Client: What is the target, and where does the binder sit?

Consultant: It is a bacterial acyl carrier protein, a family that ferries acyl chains between enzymes. The site is mainly helical, with some neighbouring loops.

Client: Here is the target sequence: MEKQFYEILENILETKVDENTNLSMENCKNWTSLAHIDIIMSLEEEFEIKFNKEDLSLLKSQSALLEKIQTLKAEK

And the starting nanobody: QVQLVESGGGSVQAGGSLRLSCAASGTTLSDYIFGWFRQAPGKEREGVAALAWGGGLTYYADSVKGRFTVSLDNAKNTVYLQMNSLKPEDTALYYCAAHRPRSGGHRVFGSEYYWGQGTQVTVSA

Co-folded model of the target and the binder:
Amino acid sequence: MEKQFYEILENILETKVDENTNLSMENCKNWTSLAHIDIIMSLEEEFEIKFNKEDLSLLKSQSALLEKIQTLKAEK
Amino acid sequence: QVQLVESGGGSVQAGGSLRLSCAASGTTLSDYIFGWFRQAPGKEREGVAALAWGGGLTYYADSVKGRFTVSLDNAKNTVYLQMNSLKPEDTALYYCAAHRPRSGGHRVFGSEYYWGQGTQVTVSA
């Protein structure tokens, strides 16, 4: 799961993404509003989950996304 | 390819409203993610709203959430930005942008973005 998560972000953001990078919309210039939508769609497709609209404004970082995916996968 | 033409900018007093339009032309528009960006003098360009084709997923920057609404008219291939409760700090050149993450169901590598020329929004106190 985590390997696929990092690979998706790496491909979209075109930069190294791993457990040590702690990327977010605030610190990563390539993480634009358009990239954000792409990331959300790609993660929903890969992990077969759906993020709540209420959470999208909070899911602006690598750690927030991974934690939310783990939570959503546990509820299924 | 896609071409983007913005319109609807202008001058308005604080508290007023404007609706920006972004007419998109091209093929396979359904593969695209659309967004509105703005740039004030001396500042970096920032994304204010984004929308996936077909609706459902939207993004708003914290500074505009609750005041701005992004939408799509499929019949006209036009993306709108409805701006309400405008403030002087909303003054900027507003750009429409498009990004195509996939082609024919396959991920496309490389960040190709298409940009309009921009439309000016000026909000006076």
């Amino acid at each position: 799961m985590e390997k696929q998560f990092y690979e998706i972000l790496e491909n979209i953001l075109e930069t190294k993404v791993d457990e040590n990078t702690n990327l977010s919309m605030e610190n990563c210039k390539n993480w634009t509003s358009l990239a954000h939508i792409d990331i959300i769609m790609s993660l929903e497709e890969e992990f077969e989950i759906k993020f709540n609209k209420e959470d999208l404004s909070l899911l602006k970082s690598q750690s927030a996304l991974l934690e939310k995916i783990q939570t959503l996968k546990a509820e299924k | 390819q896609v071409q983007l033409v913005e319109s609807g900018g202008g001058s308005v007093q604080a508290g007023g409203s404007l609706r920006l339009s972004c007419a998109a032309s091209g093929t396979t528009l359904s593969d695209y993610i659309f967004g509105w960006f703005r740039q004030a003098p001396g500042k970096e360009r920032e994304g204010v709203a984004a929308l996936a084709w077909g609706g459902g997923l939207t993004y708003y920057a914290d500074s505009v959430k609750g005041r701005f609404t992004v939408s799509l008219d499929n019949a006209k291939n036009t993306v709108y930005l409805q701006m309400n409760s405008l403030k002087p700090e909303d003054t900027a050149l507003y750009y429409c942008a498009a990004h195509r993450p996939r082609s024919g169901g396959h991920r496309v590598f490389g960040s190709e973005y298409y940009w309009g020329q921009g439309t000016q929004v000026t909000v006076s106190a």

Consultant: Numbering runs sequentially along each chain, not by an antibody scheme, and every swap is in the binder. Structures and outcomes alike are computed, with each effect judged by a prediction model's interface score and nothing measured in a lab.

Client: What does L57F+F109E do? L57, in CDR2, rests against target I40, M41 and L56, and F109, in CDR3, against target N11.

Consultant: The variant ranks about level with the start, which remains the running best. F57 keeps those contacts and adds target E44, while E109 finds no steady partner and binder R107 loses its salt bridge to target D38. The greasy patch seems to accept a ring, though gains and losses may cancel.

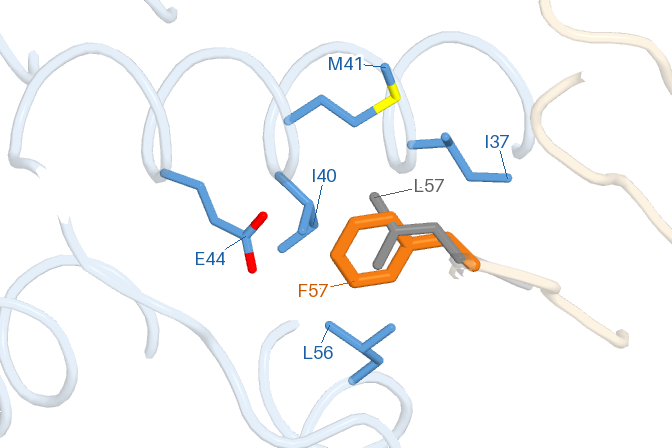
L57F beside target I40, M41, E44 and L56, with the old side chain gray, the new one orange and target residues blue. Throughout, dashed lines are the polar contacts of just the one model drawn; the text counts only contacts that most of the models share.

Client: And G56Q+S111Y? G56 grazes target K53, and S111, in CDR3, has no steady contact.

Consultant: It is far inferior by the score, and the model cannot place it with confidence. Losing glycine's flexibility or adding a bulky ring might disturb either loop, but the contacts don't say.

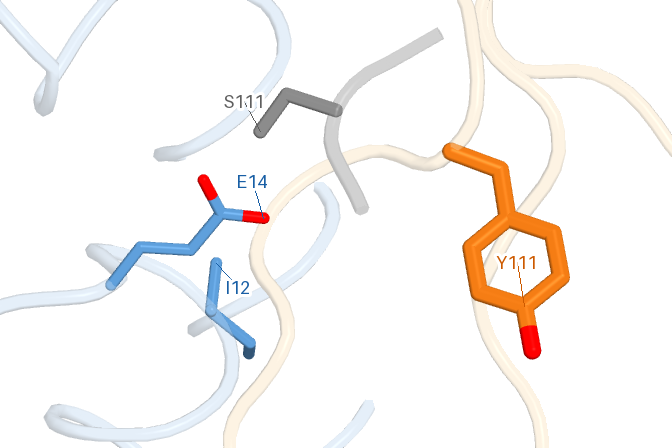
S111Y overlaid on the earlier pose, near target I12 and E14.

Client: What about H99L+G104K, both in CDR3? H99 lies against target L34, and G104 has no regular partner.

Consultant: This variant ranks higher and becomes the running best, so both swaps carry forward. L99 still meets target L34, while K104 holds nothing steadily. Binder A50 gains target L34 and R102 gains target N11, though L57 leaves target I40. Leucine probably suits a nonpolar neighbour better than histidine does, but neither swap is tested alone.

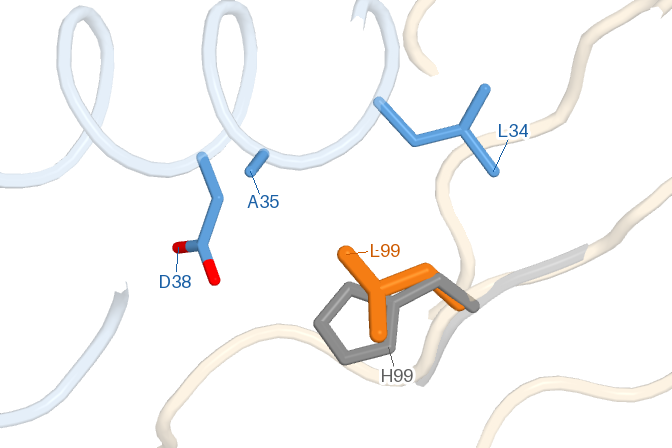
H99L with target L34, A35 and D38.

Client: How does L99E+Y113V fare? Both old residues touch target L34, and Y113 also hydrogen-bonds to target T32.

Consultant: By the model, it is less likely to bind than the running best. E99 puts a negative charge near target D38, and V113 only brushes L34, without the hydrogen bond. Repulsion and thinner packing probably both hurt.

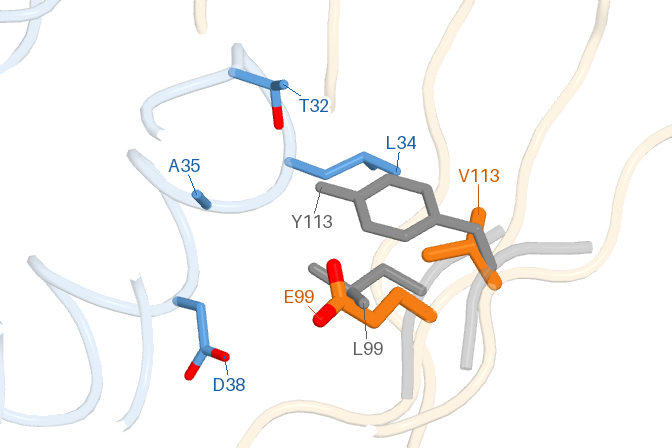
L99E and Y113V with target T32, L34, A35 and D38.

Client: Take A50L+S111K. A50, in CDR2, sits against target S33 and L34, and S111 now hydrogen-bonds to target E14.

Consultant: The ranking drops far lower, with no reliable pose. Lysine might seem a good match for glutamate, but it removes serine's short hydroxyl side chain, and leucine may not fit alanine's space. Either could be responsible.

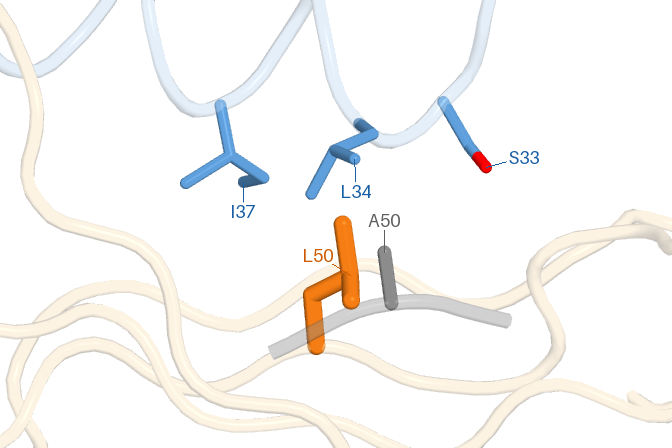
A50L with target S33, L34 and I37.

Client: What happens with G35S+Y59H? G35 skims target L34, while Y59, in CDR2, covers target M25, S33 and H36.

Consultant: That pair is inferior by the score. S35 packs against L34, and H59 keeps tyrosine's partners, adding target I37 and a hydrogen bond to S33. However, binder L57 loses target M41 and L56, and binder K65 loses its hydrogen bond to target S57. The local gains seem to come at the cost of nearby contacts.

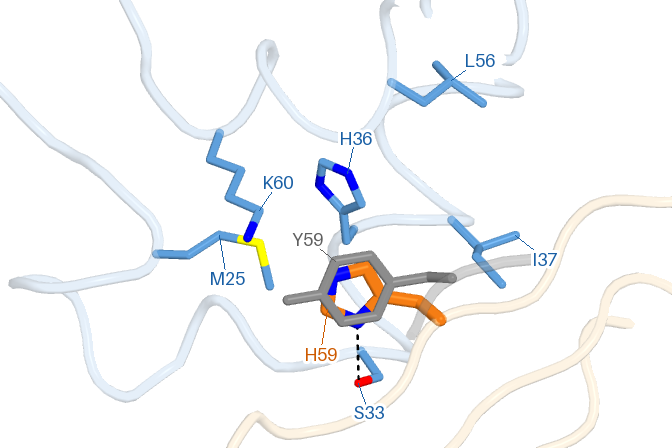
Y59H with target M25, S33, H36 and I37.

Client: And A98W+L99R? A98 just reaches target L34, and L99 presses against it.

Consultant: It ranks below the running best. R99 retains L34 and forms a salt bridge with target D38, but W98 has no steady contact, and binder S111 loses its backbone hydrogen bond to target E14. The added bulk may unsettle CDR3 more than the charge pair repays.

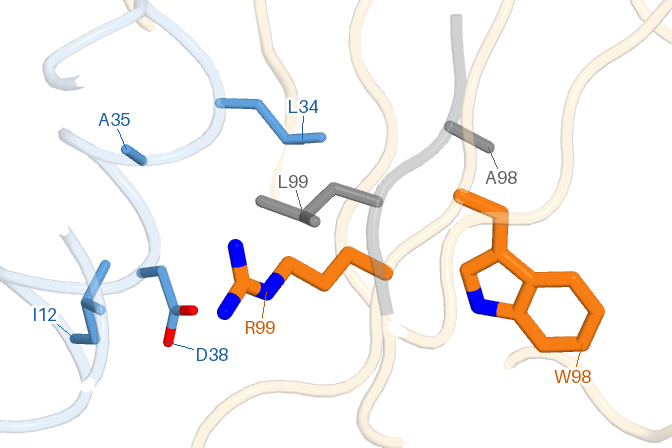
A98W and L99R with target I12, L34, A35 and D38.

Client: What of A50N+R102P? A50 contacts target S33 and L34, and R102, in CDR3, leans on target N11.

Consultant: The model finds it far less likely to bind and gives no trustworthy arrangement. Asparagine brings a larger, polar group to a seemingly snug spot, while proline constrains the loop and removes arginine's reach. Their effects cannot be separated.

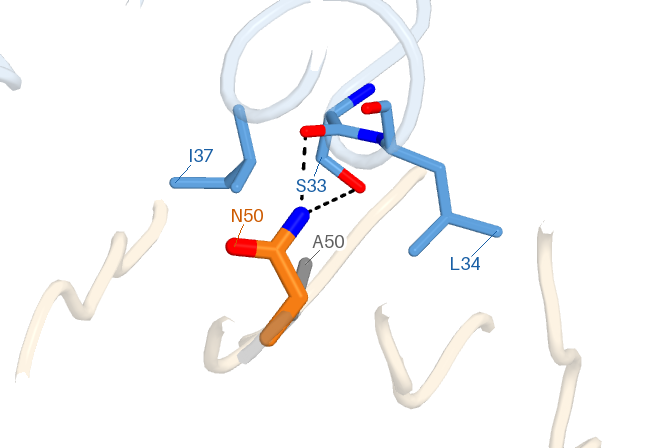
A50N with target S33, L34 and I37.

Client: How about T58D+L99W? T58 lightly touches target I37 and L56, and L99 sits on target L34.

Consultant: The variant is inferior by the score, and the binder shifts position. D58 forms a salt bridge with target K53, and W99 meets target I37 and D38, hydrogen-bonding to the latter. Binder I33 loses its hold on target L34, I37 and D38, which suggests the new contacts displace useful packing.

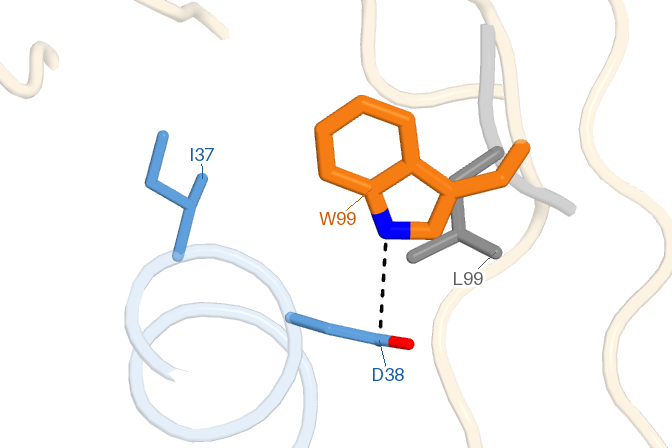
L99W near target I37 and D38, with the old binder overlaid on the new pose.

Client: Consider A50Y+L57W. A50 nestles against target S33 and L34, and L57 against target M41 and L56.

Consultant: This ranks far lower, without a dependable pose. Every replacement for A50 so far is larger and accompanies a steep fall, so crowding there is plausible. Tryptophan at 57 could also contribute.

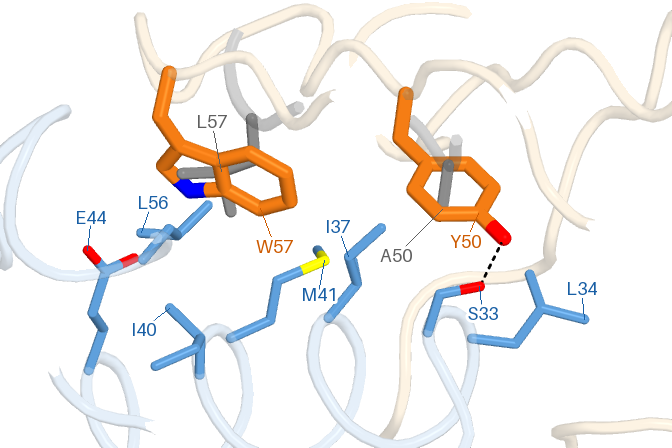
A50Y and L57W with target S33, L34, I37, M41 and L56.

Client: What does G35V+L99F give? Both old residues face target L34, G35 faintly and L99 closely.

Consultant: Binding is far less likely, by the model, and the placement is uncertain. Both new residues are nonpolar, but enlarging two residues around the same leucine may leave it too little room.

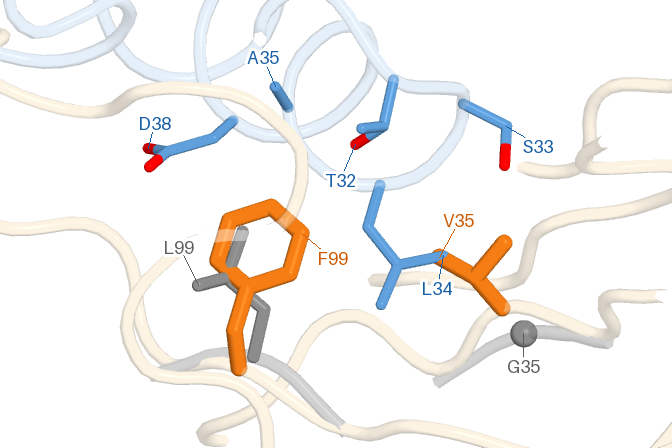
G35V and L99F overlaid on the earlier pose, near target S33, L34, A35 and D38.

Client: And F34Y+G110A? Binder F34 grazes target L34, and G110 makes a backbone hydrogen bond to target E14.

Consultant: The ranking is essentially unchanged, so the running best stays. Y34 remains on the fringe of L34, and A110 only brushes E14. That backbone bond appears dispensable, at least in this pairing.

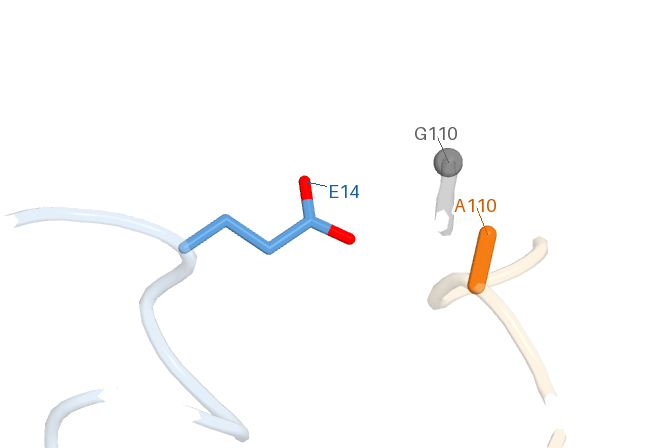
G110A with target E14.

Client: What about G35A+L57I? G35 has slight contact with target L34, and L57 lies on target M41 and L56.

Consultant: It is far inferior by the score, with no convincing pose. Position 35 may prefer glycine, or isoleucine's branch near the backbone may fit poorly at 57. Size alone cannot explain it, since variants with serine at 35 or phenylalanine at 57 keep a pose.

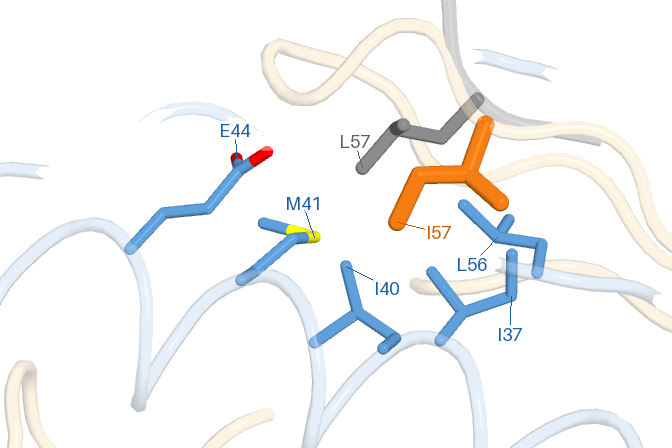
L57I overlaid on the earlier pose, near target I40, M41 and L56.

Client: How does A52P+P101Q do? A52, in CDR2, skims target I37 and M41, and P101, in CDR3, skims target D38.

Consultant: By the model, it is more likely to bind, and both swaps enter the running best. P52 packs against I37 and M41, and Q101 also meets M41. Binder R102 gains target E14, while binder I33 gives up M41. Proline's ring may fill a nonpolar gap, and glutamine may let CDR3 settle differently, but the credit belongs to the pair.

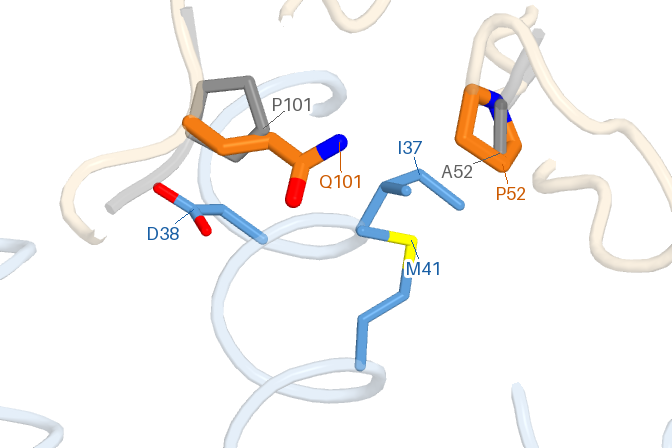
A52P and P101Q with target I37, D38 and M41.

Client: What comes of I33L+Y59R? I33, in CDR1, contacts target L34, I37 and D38, and Y59 spans target M25, S33, H36 and I37.

Consultant: It ranks far below the running best, and the model settles on no clear pose. Leucine changes the shape of a central contact, while arginine replaces a broad ring with a flexible, charged chain. Either might spoil the fit.

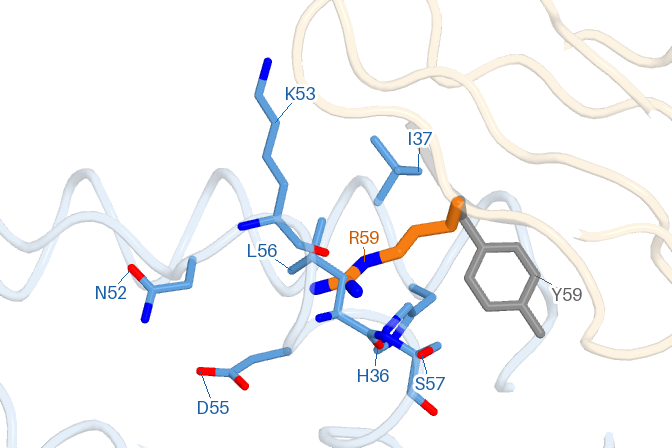
Y59R overlaid on the earlier pose, near target H36, I37, K53 and L56.

Client: And Y59I+F109G? Y59 has those same partners, while F109 now has no steady one.

Consultant: The score marks it as inferior. I59 keeps target S33, H36 and I37 but misses M25, and binder D62 loses its salt bridge to target K60. G109 has no steady contact either. Tyrosine's reach probably matters, although glycine could also loosen CDR3.

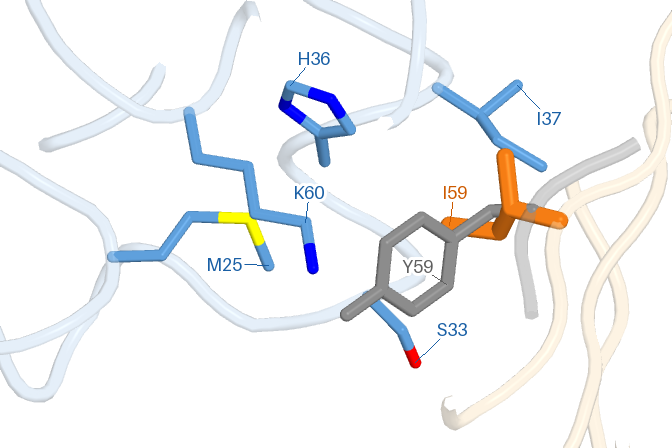
Y59I with target M25, S33, H36, I37 and K60.

Client: Which design is best overall?

Consultant: The one carrying A52P+H99L+P101Q+G104K. It ranks far higher than the start, and its predicted interface is moderately confident.

Its sequence is: QVQLVESGGGSVQAGGSLRLSCAASGTTLSDYIFGWFRQAPGKEREGVAALPWGGGLTYYADSVKGRFTVSLDNAKNTVYLQMNSLKPEDTALYYCAALRQRSKGHRVFGSEYYWGQGTQVTVSA

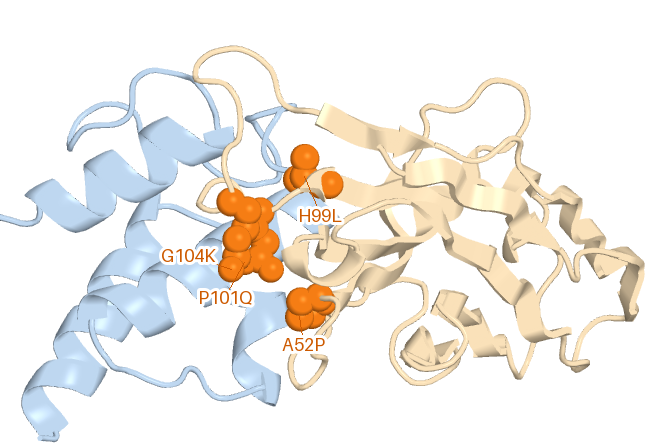
The final complex, with the target pale blue, the binder pale orange and the side chains that differ from the start as orange spheres.

Client: So what does this target want from a binder?

Consultant: The predictions favor closely fitted, mostly nonpolar cover over target L34, I37 and M41. On the binder, that means I33, a small A50 and a medium-sized L99 around L34, with P52 against I37 and M41, and Q101 alongside M41. Binder 57 suits leucine, or perhaps phenylalanine, against target M41 and L56, while 59 suits tyrosine spanning target M25, S33, H36 and I37. Framework F37 and Y113 also pack on target L34.

Polar contacts surround that core. Binder Y113 hydrogen-bonds to target T32, R102 and S111 engage target E14, and framework D62 and K65 meet target K60 and S57, respectively.

Because the swaps come in pairs, rules for single positions are inferences. Still, the predictions favor keeping binder G35, A50, Y59 and S111, avoiding charged or large aromatic residues at 99, and passing up a new salt bridge if it costs the surrounding fit.